A binder for this site on the catalytic chain of ferredoxin-thioredoxin reductase faces a mixed chemical problem. Nonpolar side chains on a helix lie beside loops bearing cysteines, histidines and charged groups, so the binder must cover greasy surface while making up for the water it strips from polar atoms.

The target sequence is: MRKFSETYAKNTDTYFCADLSITAVVIEGLAKHKDELGAPLCPCRHYEDKKAEVAAAYWNCPCVPMRERKECHCMLFLTPENDFAGDKQEISAEEIRSTTNQYV

The starting design, a helical minibinder of 74 residues, is: GLTPKEEENSREIRIFLNPLLQVARRLKRERDYRRALMFVQKAIEHARPFARYVRRILRKAERNEREILRLMAQ

All structures here are computed rather than measured, so every effect on binding is a prediction. Each candidate is compared with the parent, meaning the best design so far, and all mutations are in the binder.

Does the Glu7 to Arg candidate bind better or worse than the parent? Neither; predicted binding is about the same. This first-helix position makes no lasting target contact with either charge, which probably explains the indifference. Glu7 stays.

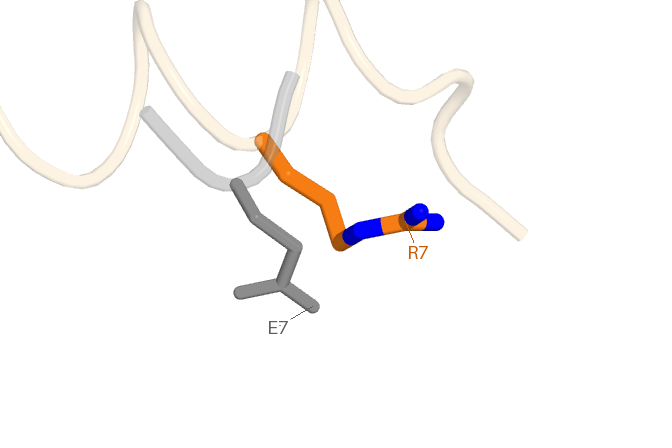
Glu7 to Arg, with no target residue near enough to draw; close-ups show old side chains in gray, new ones in orange and target residues in blue. In every panel, a dashed line is a polar contact in that particular model; the text counts only contacts that most of the models share.

What would you expect from Ile13 to Phe, Gln22 to Arg and Phe39 to Tyr together? Expect much stronger binding. On the first helix, Ile13 only grazes target His46, whereas Phe13 lies against target Cys44, Arg45 and His46. Arg22 settles against target Tyr103, which Gln22 merely brushes, and Tyr39 on the second helix keeps the old contacts with target Cys17 and Phe84.

Binder Asn9 and Ser10 also gain hydrogen bonds to the target's Tyr47 backbone and His46, respectively, and binder Glu12 gains a salt bridge to target Lys32, though binder Val23 leaves target Ile22. This comparison alone cannot divide the credit. All three mutations pass into the new parent.

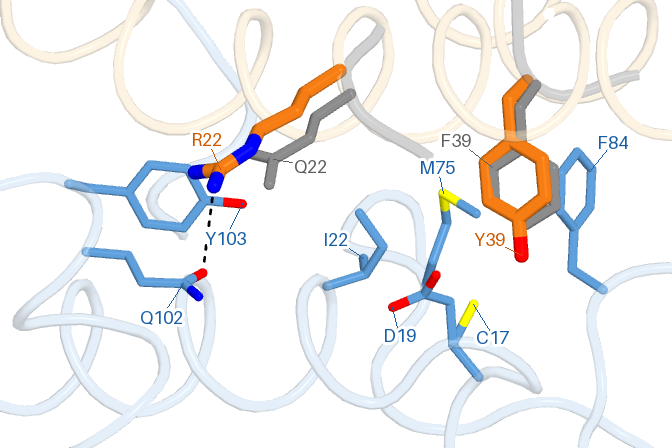
Phe39 to Tyr and Gln22 to Arg, with target residues including Cys17, Phe84 and Tyr103.

Would changing Phe13 back to Ile make the binder better? Probably not; it looks worse in the model. Ile touches target His46 but not Cys44 or Arg45, and the polar links just gained by binder Asn9, Ser10 and Glu12 disappear. The flat ring seems both to cover the target loop and to help seat its neighbors, so Phe13 stays.

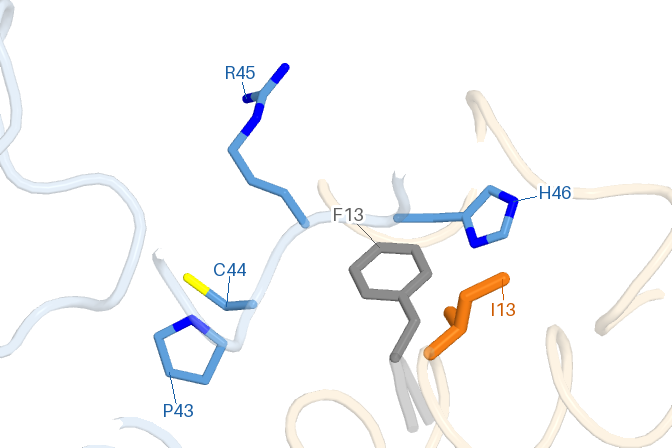
Phe13 to Ile beside target Pro43, Cys44, Arg45 and His46.

Does Phe13 to Trp make the binder stickier? No, it is predicted to be less sticky. Trp rests on target Cys44 and Arg45 and adds a hydrogen bond to the Cys44 backbone, but target His46 loses both the ring's packing and its bond to binder Ser10. The larger ring may fit this loop less well, and the parent keeps Phe.

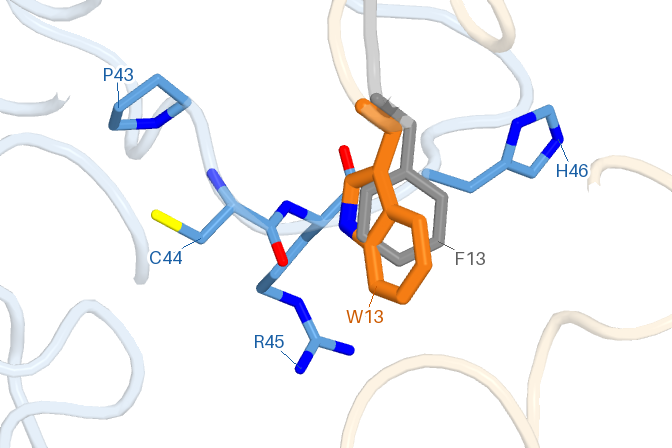
Phe13 to Trp beside target Pro43, Cys44, Arg45 and His46.

Is the Glu12 to Pro candidate a better or worse binder than the parent? Worse; predicted binding drops. Glu12 forms salt bridges with target Lys32 and Lys50, despite lying near target Glu36. Pro trades these for contact with target His33 and, lacking a backbone NH, may also strain the first helix. Glu12 remains.

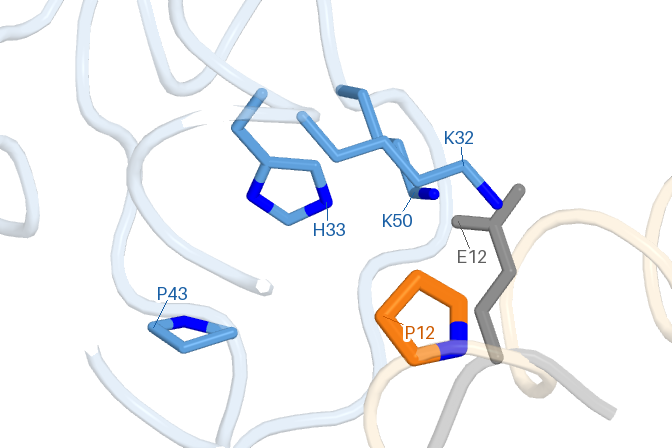
Glu12 to Pro with target Lys32, His33, Pro43 and Lys50.

What should happen with Ile15 to Val, Arg22 to Leu and Arg35 to Lys? Expect roughly unchanged binding. Position 15 still skims target Val25, and position 35 gives up only a faint touch on target Ala18. Leu22 leans on target Tyr103 as Arg does, suggesting that this contact needs no positive charge. The parent stands.

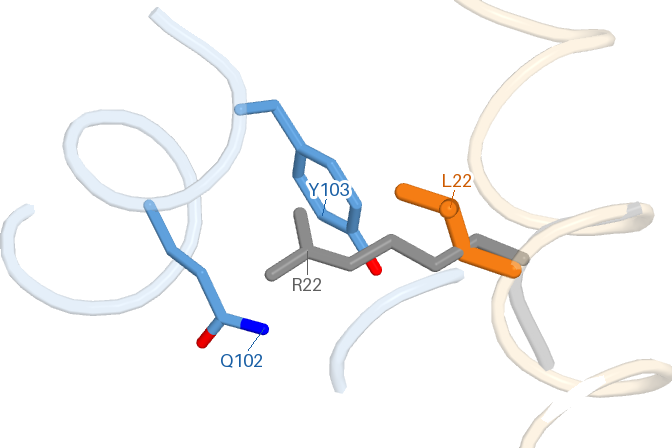
Arg22 to Leu next to target Gln102 and Tyr103.

Would Phe13 to Leu, Arg26 to Lys and Tyr53 to Asp improve the binder? Probably not; the prediction is worse. Lys26 preserves the salt bridge to target Asp19, but Leu13 has no stable hold on the target loop, and nearby polar links vanish as they do with Ile. On the third helix, Asp53 loses the tyrosine's packing against target His46 and its hydrogen bond to target Glu48. Either missing ring could be responsible, and none of these mutations is kept.

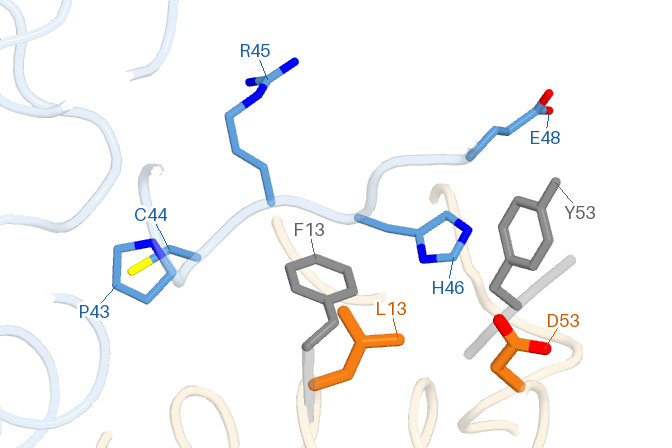
Phe13 to Leu and Tyr53 to Asp, with target Cys44, Arg45, His46 and Glu48.

Do Lys5 to His, Glu6 to Ser and Ile15 to Arg make the binder stickier? No, it is modelled as about equally sticky. These first-helix positions make at most glancing contacts before and after, with Arg15 just reaching target Val25 and Glu28. The parent is unchanged.

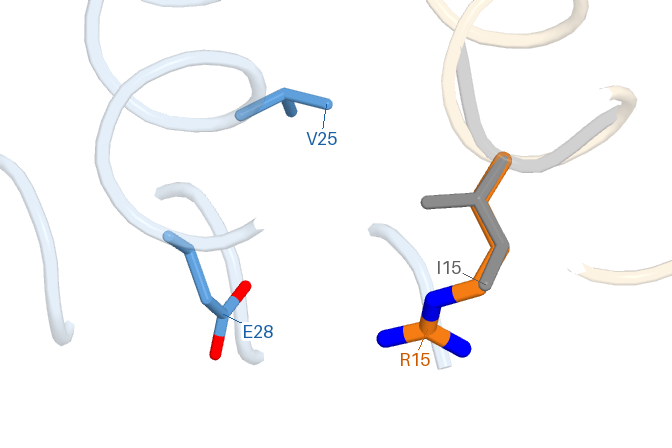
Ile15 to Arg near target Val25 and Glu28.

Does a candidate with Lys42 to Val, His46 to Leu and Tyr53 to Glu bind better or worse? Far worse; predicted binding drops sharply. On the second helix, Lys42 spans target Met75 and Phe84, while the shorter Val reaches only Met75. Replacing binder His46 removes contact with target Cys44 and a hydrogen bond to the target's His73 backbone. Glu53 holds neither target His46 nor Glu48. The blame cannot be assigned from this candidate alone, which is set aside.

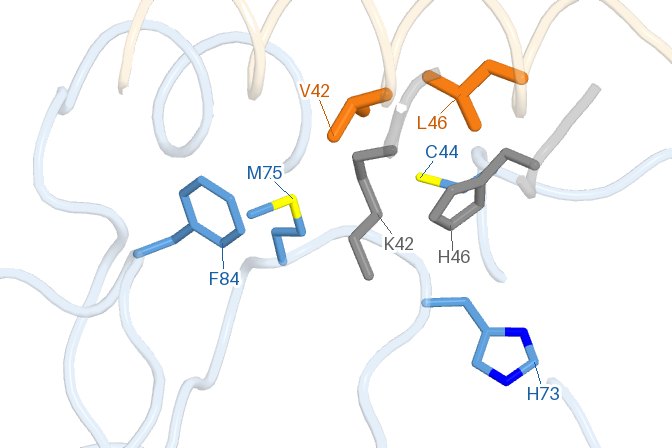
Lys42 to Val and His46 to Leu, with target Cys44, His73, Met75 and Phe84.

What would you expect from Met38 to Lys, Tyr39 to Phe and Ala43 to Leu? Expect little change in binding. Met38 lies against target Asp83 and Phe84; Lys keeps the Phe84 contact and forms a salt bridge with Asp83, perhaps repaying only the cost of shedding water. Phe39 retains target Cys17 and Phe84, and position 43 stays out of contact. Nothing is carried forward.

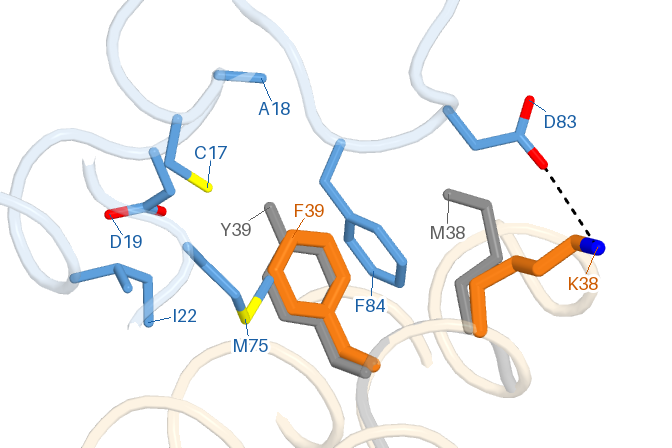
Tyr39 to Phe and Met38 to Lys, with target residues including Cys17, Asp83 and Phe84.

Would Glu12 to Lys, Ile15 to Lys and Met38 to Gln make the binder better? Probably not; it is predicted to be far worse. The candidate cannot be placed reliably on the target, so its contacts are unknown. Putting a positive charge where Glu12 pairs with target Lys32 and Lys50 is a plausible cause, though the other mutations may contribute. The parent stays.

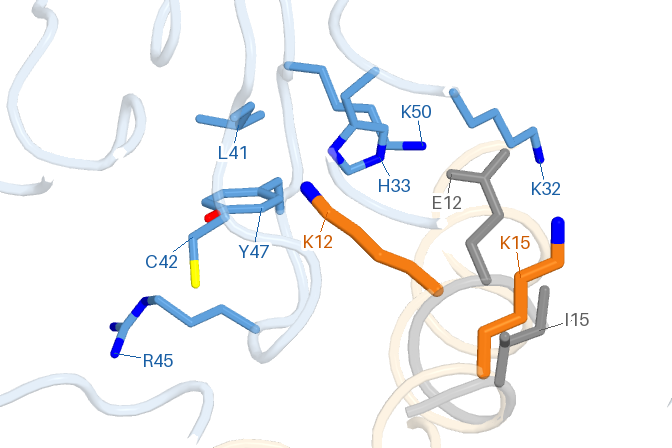
Glu12 to Lys and Ile15 to Lys, overlaid on the parent's pose, with target residues including Lys32, Arg45 and Lys50.

Does Tyr53 to Ser make the binder stickier? No, less sticky, by prediction. Ser still touches target His46 and even hydrogen-bonds to it, but the bond to target Glu48 is gone. Tyr, which is retained, probably suits this spot because it offers both a broad ring and a far-reaching hydroxyl.

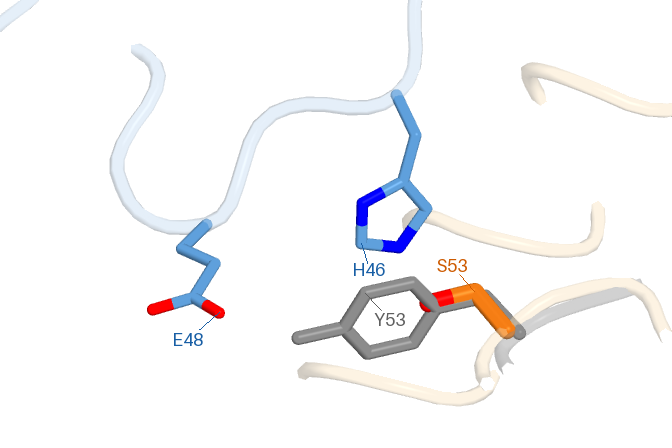
Tyr53 to Ser beside target His46 and Glu48.

With Ile15 to Met, Tyr39 to Phe and Arg59 to Asp, is binding better or worse? Neither; it is computed to be about the same. Met15 only grazes target Val25, as Ile does, Phe39 keeps target Cys17 and Phe84, and position 59 remains off the interface. Binder Ser10 loses its bond to target His46 without evident cost. The parent is kept.

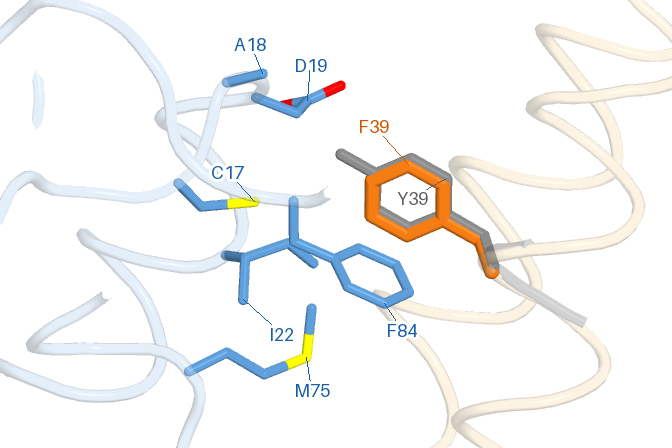
Tyr39 to Phe with target residues including Cys17, Met75 and Phe84.

What should follow from Tyr39 to Leu alone? Expect roughly unchanged binding. Leu keeps target Phe84 and exchanges target Cys17 for Met75, while binder Leu20 loses its own contact with that methionine. Nonpolar bulk seems sufficient here without a ring, though Tyr39 stays in the parent.

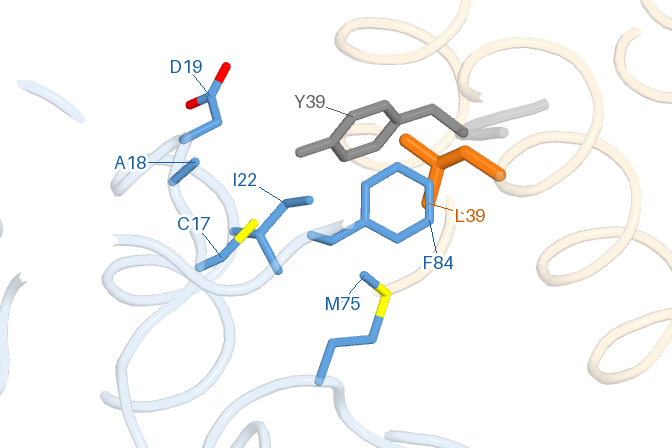
Tyr39 to Leu with target residues including Cys17, Met75 and Phe84.

Would His46 to Leu by itself make the binder better? Probably not; predicted binding looks unchanged. Leu gives up target Cys44 and the hydrogen bond to the target's His73 backbone, yet these appear dispensable. The earlier sharp drop involving this mutation therefore more likely reflects Val42, Glu53 or the combination. Binder His46 remains.

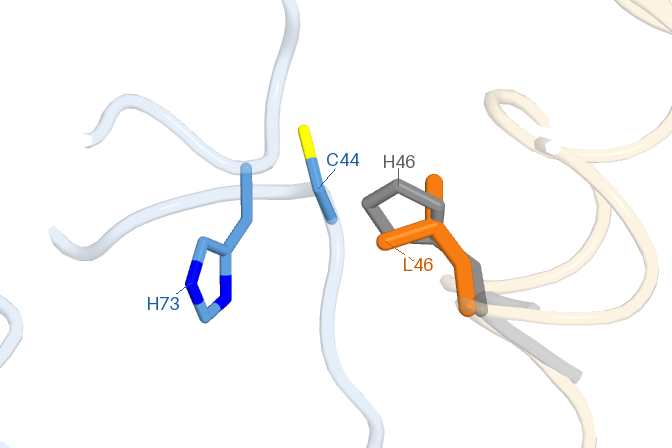
Binder His46 to Leu near target Cys44 and His73.

Does Phe16 to Met make the binder stickier? No, the model makes it less sticky. From the first helix, Phe16 nestles among target Val26, Cys44 and Cys74. Met loses Cys74 while adding target Val25 and Pro43, so a flexible chain apparently fills this hollow less well than a rigid ring. Phe16 stays.

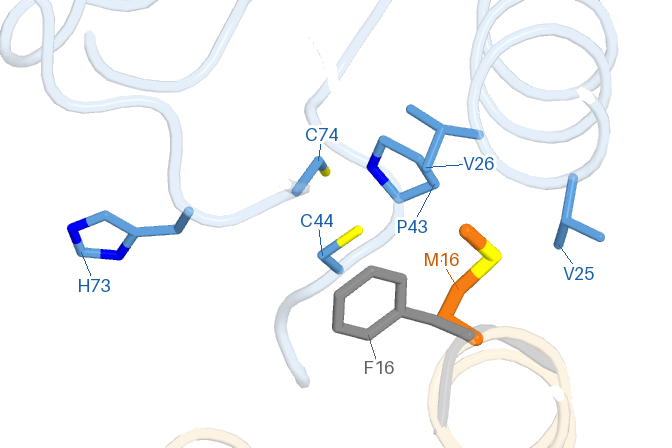
Phe16 to Met among target Val25, Val26, Pro43, Cys44 and Cys74.

Does a candidate with Val23 to His, Arg26 to Trp and Lys42 to Phe bind better or worse? Much worse; predicted binding falls steeply. His23 adds a hydrogen bond to target Asp19, but Trp26 forfeits the salt bridge to that residue and finds no replacement. Phe42 meets target Met75 and Phe84 as Lys does. The lost charge pair is a reasonable suspect, although added bulk could also matter. The parent stands.

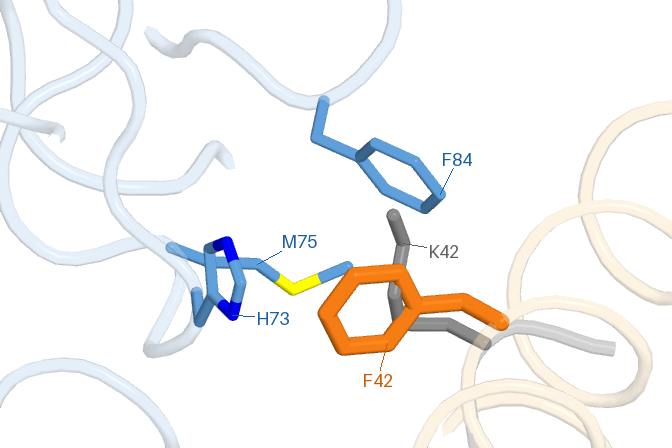
Lys42 to Phe beside target His73, Met75 and Phe84.

What would you expect from Pro19 to Ala? Expect stronger binding, probably. Pro touches target Val25 and Tyr103 and Ala only Val25, so local contacts do not explain the gain. Ala restores a backbone NH within the first helix and may let it sit more favorably. Binder Asn9 shifts from target His46 to Lys50 and the Glu48 backbone, while binder Glu12 trades target Lys32 for His33. Ala19 is carried forward.

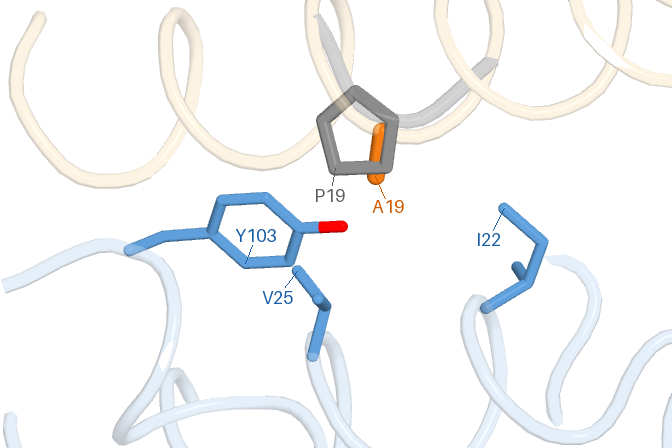
Pro19 to Ala with target Ile22, Val25 and Tyr103.

The best design overall carries Ile13 to Phe, Pro19 to Ala, Gln22 to Arg and Phe39 to Tyr. It is predicted to bind far better than the start, with a confidently modelled interface.

Its sequence is: GLTPKEEENSREFRIFLNALLRVARRLKRERDYRRALMYVQKAIEHARPFARYVRRILRKAERNEREILRLMAQ

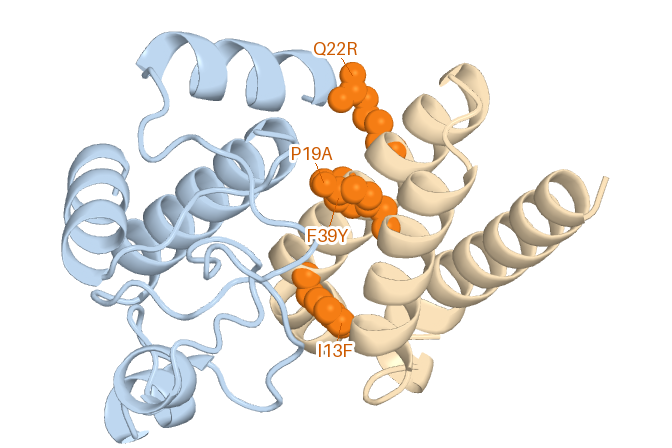
The whole final complex, with the target pale blue, the binder pale orange and side chains that differ from the start as orange spheres.

For this target, the predictions favor a first helix without proline at 12 or 19, presenting Phe13 to the target loop from Cys44 to His46 and Phe16 to target Val26, Cys44 and Cys74. They also favor Tyr53 reaching target His46 and Glu48. Shape seems to matter, since Ile or Trp at 13, Met at 16 and Ser at 53 each lower predicted binding.

Around these rings, the predictions favor Glu12 facing target Lys50 and, on the weaker evidence of combined mutations, a positive residue at 26 facing target Asp19 and a long Lys42 across target Met75 and Phe84. Binder positions 22, 39 and 46 appear more forgiving, and the peripheral changes tried offer no predicted gain. Avoid giving up the fitted rings or complementary charges, even in exchange for a new hydrogen bond.